A helical bacteriophage protein and the minibinder built against it

How does a small protein hold a surface that is greasy in one place and charged in the next? The greasy part wants side chains that shun water; the charged part wants partners of opposite sign. Our target is a bacteriophage protein from Burkholderiales, and the sequence shown may be only one domain of it. The binder is a 94-residue minibinder. All structures and all gains or losses in binding here are computed from modelled interfaces; none is measured.

Target sequence: MALEIDLNGHRYSIGKLSAKQQFHMSRRIAPIVPTLIPVFVRLAAGGKRISEDPGGMADVLQPLADGLAAMKDEDAEYVLDTCMQAVQRKQEHGWANIWSASQRVPMFQDIDLAVMLPLALRVITENLGPFIQGLLTSQTGSPEATQAG

Starting binder sequence: HKKRKLTKKERKKIKKKYKKIFLKEYLKKYGKYLSEDFIEDVLDELMDDFDDYLEEMEVENVEEVEKSPEFKMYLKILFGFAQNYLDQVVKENQ

Computed backbone of the complex, before any changes:
Amino acid sequence: MALEIDLNGHRYSIGKLSAKQQFHMSRRIAPIVPTLIPVFVRLAAGGKRISEDPGGMADVLQPLADGLAAMKDEDAEYVLDTCMQAVQRKQEHGWANIWSASQRVPMFQDIDLAVMLPLALRVITENLGPFIQGLLTSQTGSPEATQAG
Amino acid sequence: HKKRKLTKKERKKIKKKYKKIFLKEYLKKYGKYLSEDFIEDVLDELMDDFDDYLEEMEVENVEEVEKSPEFKMYLKILFGFAQNYLDQVVKENQ
Repeated sequence: MALEIDLNGHRYSIGKLSAKQQFHMSRRIAPIVPTLIPVFVRLAAGGKRISEDPGGMADVLQPLADGLAAMKDEDAEYVLDTCMQAVQRKQEHGWANIWSASQRVPMFQDIDLAVMLPLALRVITENLGPFIQGLLTSQTGSPEATQAG
Repeated sequence: HKKRKLTKKERKKIKKKYKKIFLKEYLKKYGKYLSEDFIEDVLDELMDDFDDYLEEMEVENVEEVEKSPEFKMYLKILFGFAQNYLDQVVKENQ
């Protein structure tokens, strides 16, 4: 069952990325993962999903925004595109994709960066969060790390 | 002062070293389930990201690269993501 969240008067479903999408997205965020550690730790410590309330999200969104701004433009675009592809918005009779993968634009005019960042964070935390938490507490993420001790 | 960027030859040597190390490690762990060609293709995709990372490093000499805590953390993260992907592919094939 996909995670559903309410954001700015609309309901969104947060889908699962394919293993290949997770791999390619994770490659691009790897350099900024240290910047995102406080976000992943806060989420794990709370035992709850990120709140839909805008005020509660500002402090967790800033590290993501900063991380994306530090990336090469094409990498940041890839991460956002990939995350948005996993999101649907509730309609009267079903669900609609929020993102045109072929045109790389939102399907709804009210979806801007202020909406995209919370959604992207939810996609990242739902798909990669538990793994990143396990990786950061483990000595076995790299053959060189395990060899050197 | 003494810090400089790595040369293209130095980056190529480092990439070749770690590709060999991780290929050996991943074949040991996944070779019963996944072909060597597939595992090597995964590693080849990582080598572009690795090169971009190495291009940004500034060190006094190449020996400092492997001692850098930032480098060790990056390796842990990048190749950990690859391991996560390989784990998922193995699960899908069961």

On the target, A30, P31, V33, P34, F131 and L135 offer greasy surface, F23 adds an aromatic ring, and R27 and K72 carry positive charge. The starting binder meets them with helices 2 and 4. It is our first current lead, and each variant is compared with the lead of its moment.

1. Q: If the binder carried F to N at position 22 on helix 1, E to D at position 45 on helix 2 and F to R at position 81 on helix 4, would its predicted binding to the target get stronger?
A: No, it is predicted to weaken instead, so the starting binder stays the current lead. F81 packs against the target's S26, A30, V33, F131 and I132. R81 keeps only S26 and F131 from that set, and adds contact and an H-bond with Q22. D45 keeps its backbone H-bond to R27 but loses the salt bridge there and the H-bond to H24. Position 22 has no steady contact either way, and the whole binder shifts. A likely reason is that a charged side chain suits greasy surroundings poorly, though the replacements are not separated.

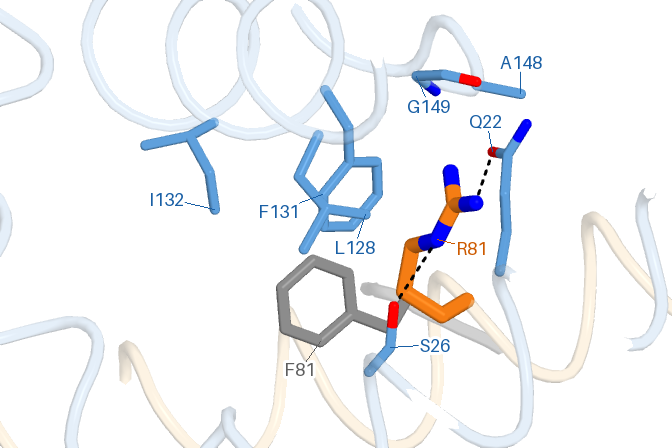
The F to R replacement at position 81, with the old side chain in gray, the new one in orange and target residues, including Q22, S26 and F131, in blue. These views use one predicted model apiece and draw its polar contacts as dashes; the discussion ignores those that don't recur across predictions.

2. Q: In which direction do F to W at position 22 on helix 1, D to G at position 52 on helix 2 and F to H at position 79 on helix 4 push predicted binding?
A: Downward, so the current lead is unchanged. D52 forms a salt bridge with the target's K72, and G52, with no side chain to offer, makes no steady contact. Positions 22 and 79 touch nothing steadily before or after, while the binder's K76 gains an H-bond to S138. The lost charge pair may explain the decline, but three replacements arrive together.

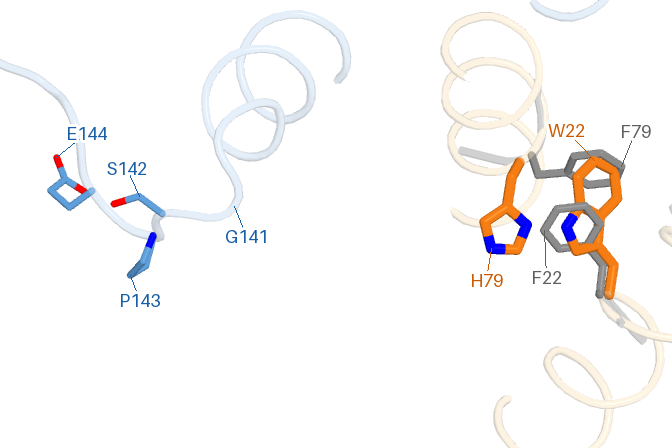
The F to W replacement at position 22 and F to H at position 79, near target residues G141, S142, P143 and E144.

3. Q: Explain whether the variant with K to Y at position 76, N to W at position 84 and Q to Y at position 88, all on helix 4, gains or loses predicted affinity compared with the current lead.
A: It loses predicted affinity and is not carried forward. K76 packs on the target's L135, and its side chain H-bonds to the backbone of L135 and S138. Y76 keeps the packing and an H-bond to S138, but not those backbone bonds. W84 gives up N84's contact with F131 for a marginal one with Q22. Y88 still meets A19 but drops the H-bond to Q22. Fewer polar partnerships may be the cost, with no single replacement to blame.

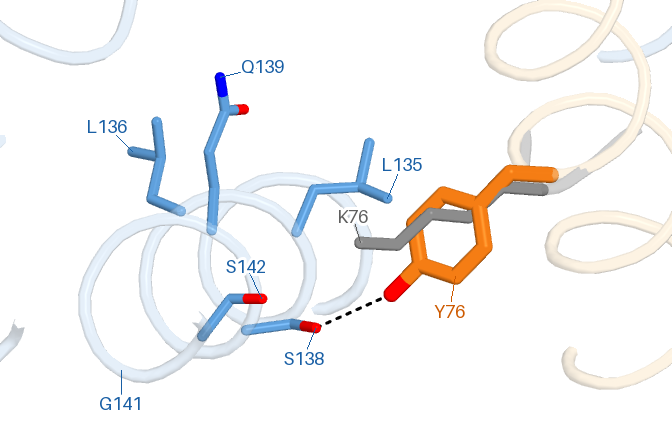
The K to Y replacement at position 76, near target residues L135, S138 and Q139.

4. Q: I would appreciate it if you could let me know whether E to K at position 25 on helix 1, together with A to G at position 82 on helix 4, tends to improve or spoil predicted binding.
A: It tends to improve it, and this variant becomes the current lead. The contacts say little about why. E25 only grazes the target's P143, and K25 has no steady contact. Position 82 stays at the edge of F23 whether it is A or G. One replacement reverses a charge and the other trims a small side chain, but neither can be given the credit alone.

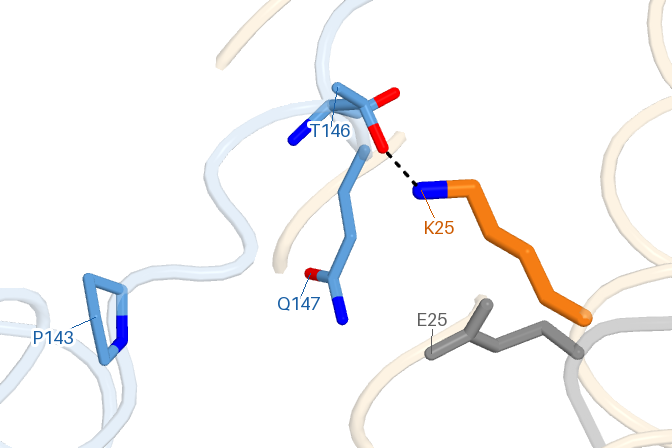
The E to K replacement at position 25, near target residues P143, T146 and Q147.

5. Q: If K to S at position 2 in the leading loop, with D to E at position 37 and E to D at position 55 on helix 2, were made, would predicted binding suffer?
A: No, it is predicted to hold steady, and the current lead stays. None of the three positions has a steady target contact before or after. Two of the replacements also keep their negative charge, so little change at the interface is a reasonable expectation.

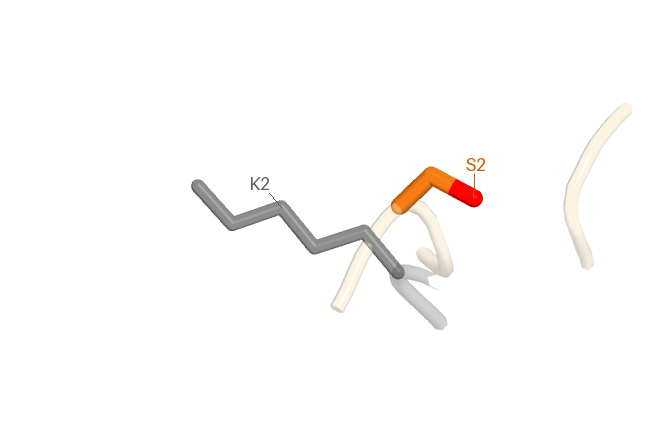
The K to S replacement at position 2, with no target residue close enough to be drawn.

6. Q: If the binder carried Y to L at position 18 on helix 1, D to F at position 49 on helix 2 and I to P at position 77 on helix 4, would its predicted binding get stronger?
A: No, it is predicted to weaken greatly, and the current lead stands. In the lead, D49 forms a salt bridge with the target's R27, and I77 packs among A30, V33, P34 and L135. Position 18 touches nothing steadily. The variant yields no reliable placement on the target, so its new contacts cannot be read. P tends to disrupt a helix, which may matter here, but D49's charge vanishes in the same step.

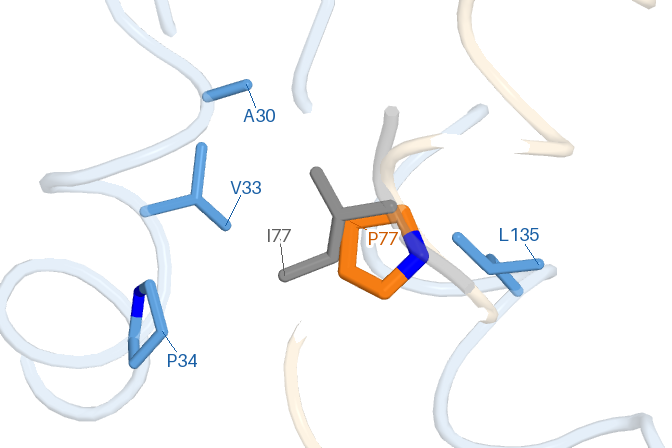
The I to P replacement at position 77, laid onto the earlier design's pose, near target residues A30, V33, P34 and L135.

7. Q: In which direction do K to Y at position 72, Y to W at position 74 and E to S at position 92, all on the binder's helix 4, push predicted binding?
A: Downward, and by a large margin, so the current lead remains. Yet contacts are gained: W74 keeps Y74's packing on the target's A30 and P31 and adds P34, while Y72 newly meets T146. S92 loses a marginal touch on A19. The binder also shifts, and its D52 loses the salt bridge with the target's K72. Perhaps the bulkier aromatic rings are accommodated only at the expense of the earlier fit; the contacts do not prove it.

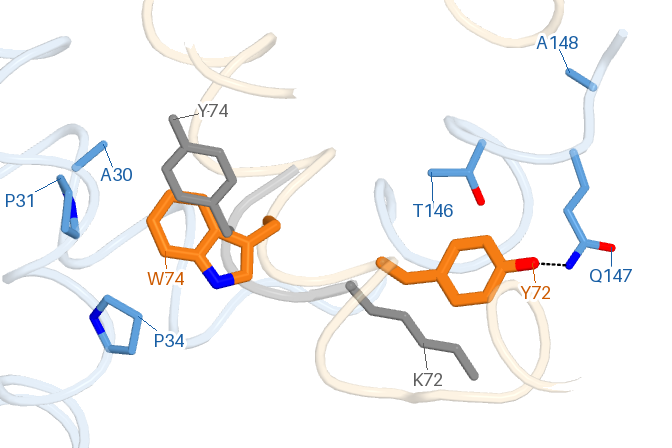
The Y to W replacement at position 74 and K to Y at position 72, near target residues A30, P31, P34 and T146.

8. Q: Explain whether the variant with L to F at position 46 and D to N at position 52, both on helix 2, gains or loses predicted affinity compared with the current lead.
A: It loses predicted affinity, and the lead is kept. F46 holds L46's contact with the target's F23 and adds one with R27. N52 only skims K72, where D52 had a salt bridge. N is neutral and cannot replace that charge pairing, a plausible reason for the loss, although the change at position 46 may contribute.

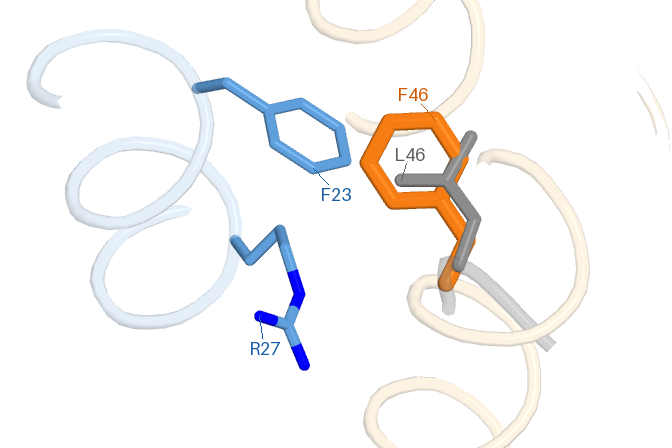
The L to F replacement at position 46, near target residues F23 and R27.

9. Q: I would appreciate it if you could let me know whether F to A at position 22 on helix 1, L to Y at position 46 on helix 2 and Y to N at position 85 on helix 4 tend to improve or spoil predicted binding.
A: They tend to spoil it, severely, and the current lead is untouched. L46 packs on the target's F23, and Y85 meets both A19 and F23; position 22 has no steady contact. No dependable pose emerges for the variant. N85 is small and polar where an aromatic ring had faced F23, which may hurt, but Y46 arrives at the same time.

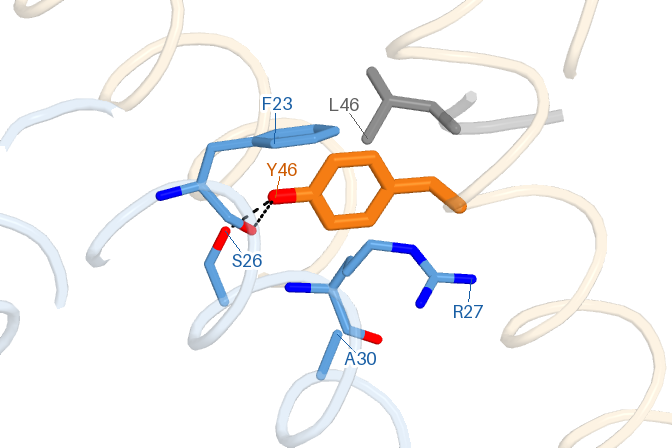
The L to Y replacement at position 46, near target residues F23, S26, R27 and A30.

10. Q: If V to M at position 42 and D to Q at position 49 on helix 2, with F to V at position 71 on helix 4, were made, would predicted binding suffer?
A: No, it is predicted to hold about steady, so the lead does not change. M42 packs on the target's F23 just as V42 does, one greasy side chain standing in for another. Q49 loses the salt bridge with R27 but still packs on it and reaches R28. Position 71 makes no steady contact. Elsewhere E45 loses its backbone H-bond to R27, Y53 gains contact with P31, and D52 comes near the target's D75, a like charge. Gains and losses may roughly cancel.

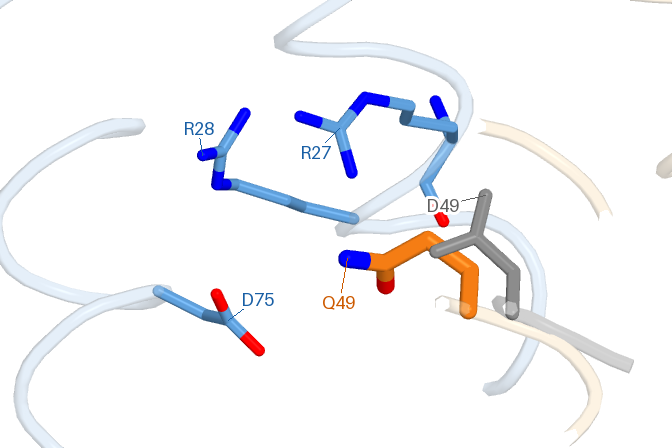
The D to Q replacement at position 49, near target residues R27, R28 and D75.

11. Q: If the binder carried I to Y at position 77 and Q to N at position 88, both on helix 4, would its predicted binding get stronger?
A: No, it is predicted to weaken greatly, and the current lead holds. I77 sits against the target's A30, V33, P34 and L135, while Q88 packs on A19 and H-bonds to Q22. The variant has no trustworthy pose. Y is larger than I and carries a polar group, so it may fit this greasy spot badly, but N88 could share the blame.

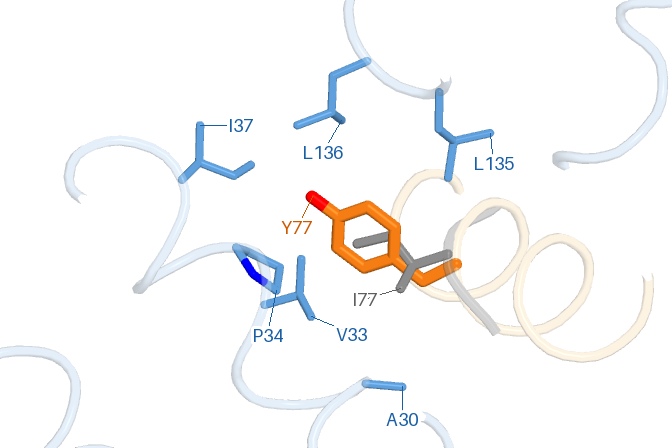
The I to Y replacement at position 77, laid onto the earlier design's pose, near target residues A30, V33, P34 and L135.

12. Q: In which direction do I to P at position 77, G to A at position 80 and E to D at position 92, all on helix 4, push predicted binding?
A: Downward, again by a large margin, and the lead stays. I77 is the only one of the three with firm contacts; G80 and E92 merely brush the target's F131 and A19. The variant cannot be placed with confidence. P's tendency to disrupt helices is the likeliest explanation, though the replacements are not tested apart.

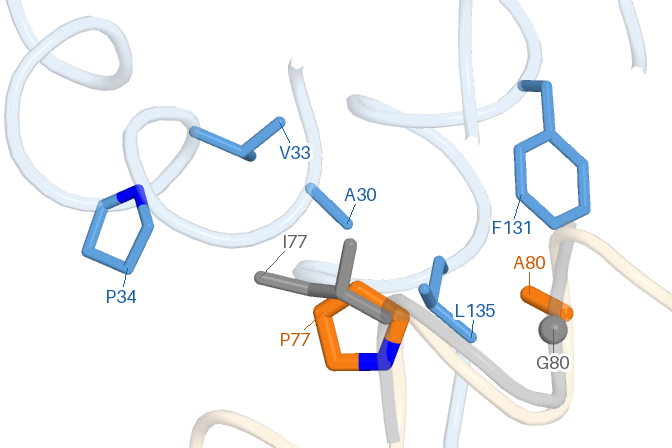
The I to P replacement at position 77 and G to A at position 80, laid onto the earlier design's pose, near target residues A30, V33, P34, F131 and L135.

13. Q: Explain whether the variant with K to Y at position 25 on helix 1 and Y to W at position 85 on helix 4 gains or loses predicted affinity compared with the current lead.
A: It loses a great deal of predicted affinity, and the lead is retained. W85 keeps Y85's contacts with the target's A19 and F23 and adds K20. Y25 packs on G141, and its side chain H-bonds to the backbone there. The binder shifts, bringing I21, F22 and F79 against P143, while Q88 loses its H-bond to Q22. The extra contacts do not explain the large loss; larger aromatic side chains may have disturbed a better overall fit.

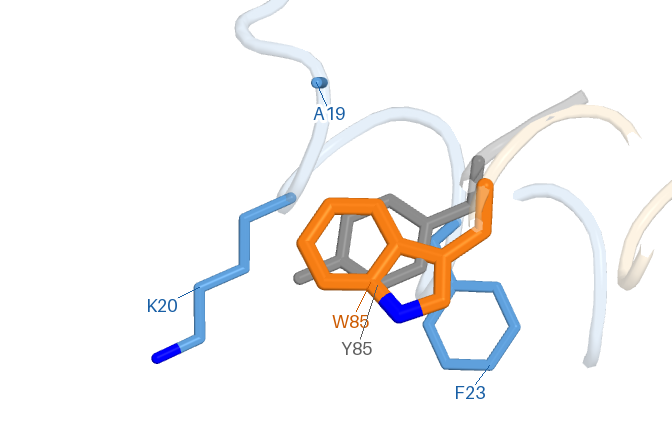
The Y to W replacement at position 85, near target residues A19, K20 and F23.

14. Q: I would appreciate it if you could let me know whether F to I at position 50 on helix 2, V to A at position 65 on helix 3 and E to K at position 70 on helix 4 tend to improve or spoil predicted binding.
A: They tend to improve it, and this variant becomes the current lead. None of the three positions has a steady target contact before or after. Nearby, Y53 gains packing on the target's P31 and K76 on Q139, while D52 loses its salt bridge with K72. These mixed changes do not settle the cause, and the credit cannot be divided.

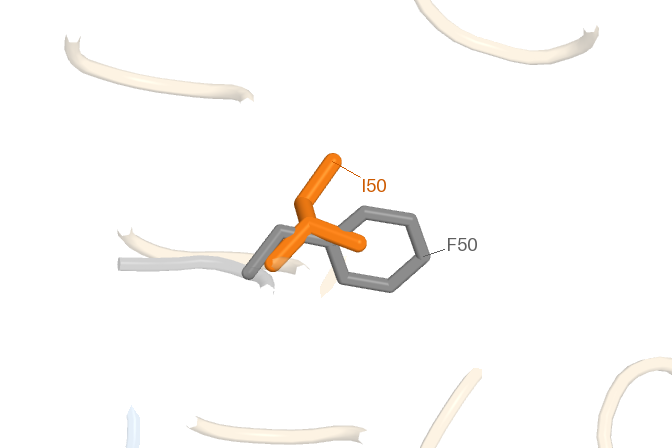
The F to I replacement at position 50, with no target residue close enough to be drawn.

15. Q: If K to Y at position 24 on helix 1 and F to Y at position 79 on helix 4 were made, would predicted binding suffer?
A: No, it is predicted to hold about steady, and the current lead is kept. Neither position has a steady target contact in either form. K76 loses its packing on the target's Q139, apparently at little cost.

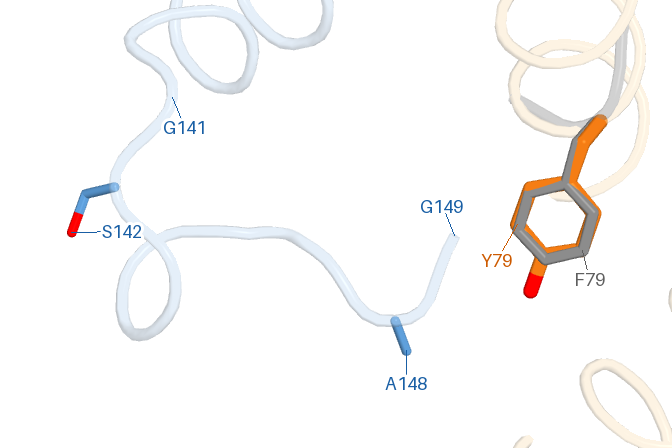
The F to Y replacement at position 79, near target residues G141, S142, A148 and G149.

The overall best is therefore the variant from the fourteenth question, which also carries K25 and G82 from the fourth. It is predicted to bind far better than the starting binder.

Final binder sequence: HKKRKLTKKERKKIKKKYKKIFLKKYLKKYGKYLSEDFIEDVLDELMDDIDDYLEEMEVENVEEAEKSPKFKMYLKILFGFGQNYLDQVVKENQ

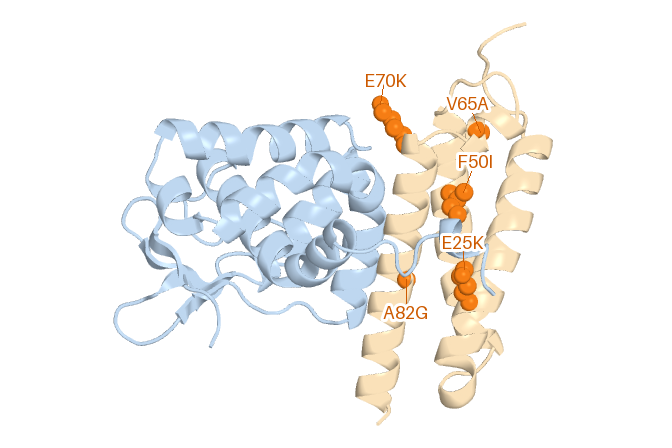
The whole final complex, with the target in pale blue, the binder in pale orange and the side chains that differ from the start as orange spheres.

What does this target want from a binder? The predictions favor a greasy side chain at position 77, where I77 meets A30, V33, P34 and L135; every variant with P or Y there falls far behind, always alongside other replacements. They favor F at 81 too, beside S26, A30, V33, L128 and F131, with R a doubtful choice. Near F23, V42 and L46 supply greasy contact. M seems tolerated at 42, while F and Y at 46 appear only in losing combinations. Y85 serves A19 and F23, and Y74 serves A30 and P31; W at either position, or N at 85, accompanies a large predicted loss.

Around R27, acidic E45 and D49 are sensible choices, though Q49 in one combination costs little. Q88 pairs with Q22, and K76 packs on L135 and Q139. D52 is less clear: G and N there accompany losses, yet the final binder does without its salt bridge to K72. The better-ranked replacements lie at or beyond the edge of the contacts, for reasons the contacts do not reveal. Above all, avoid P within the helix at 77, and do not assume that a bigger side chain or an added contact means stronger predicted binding.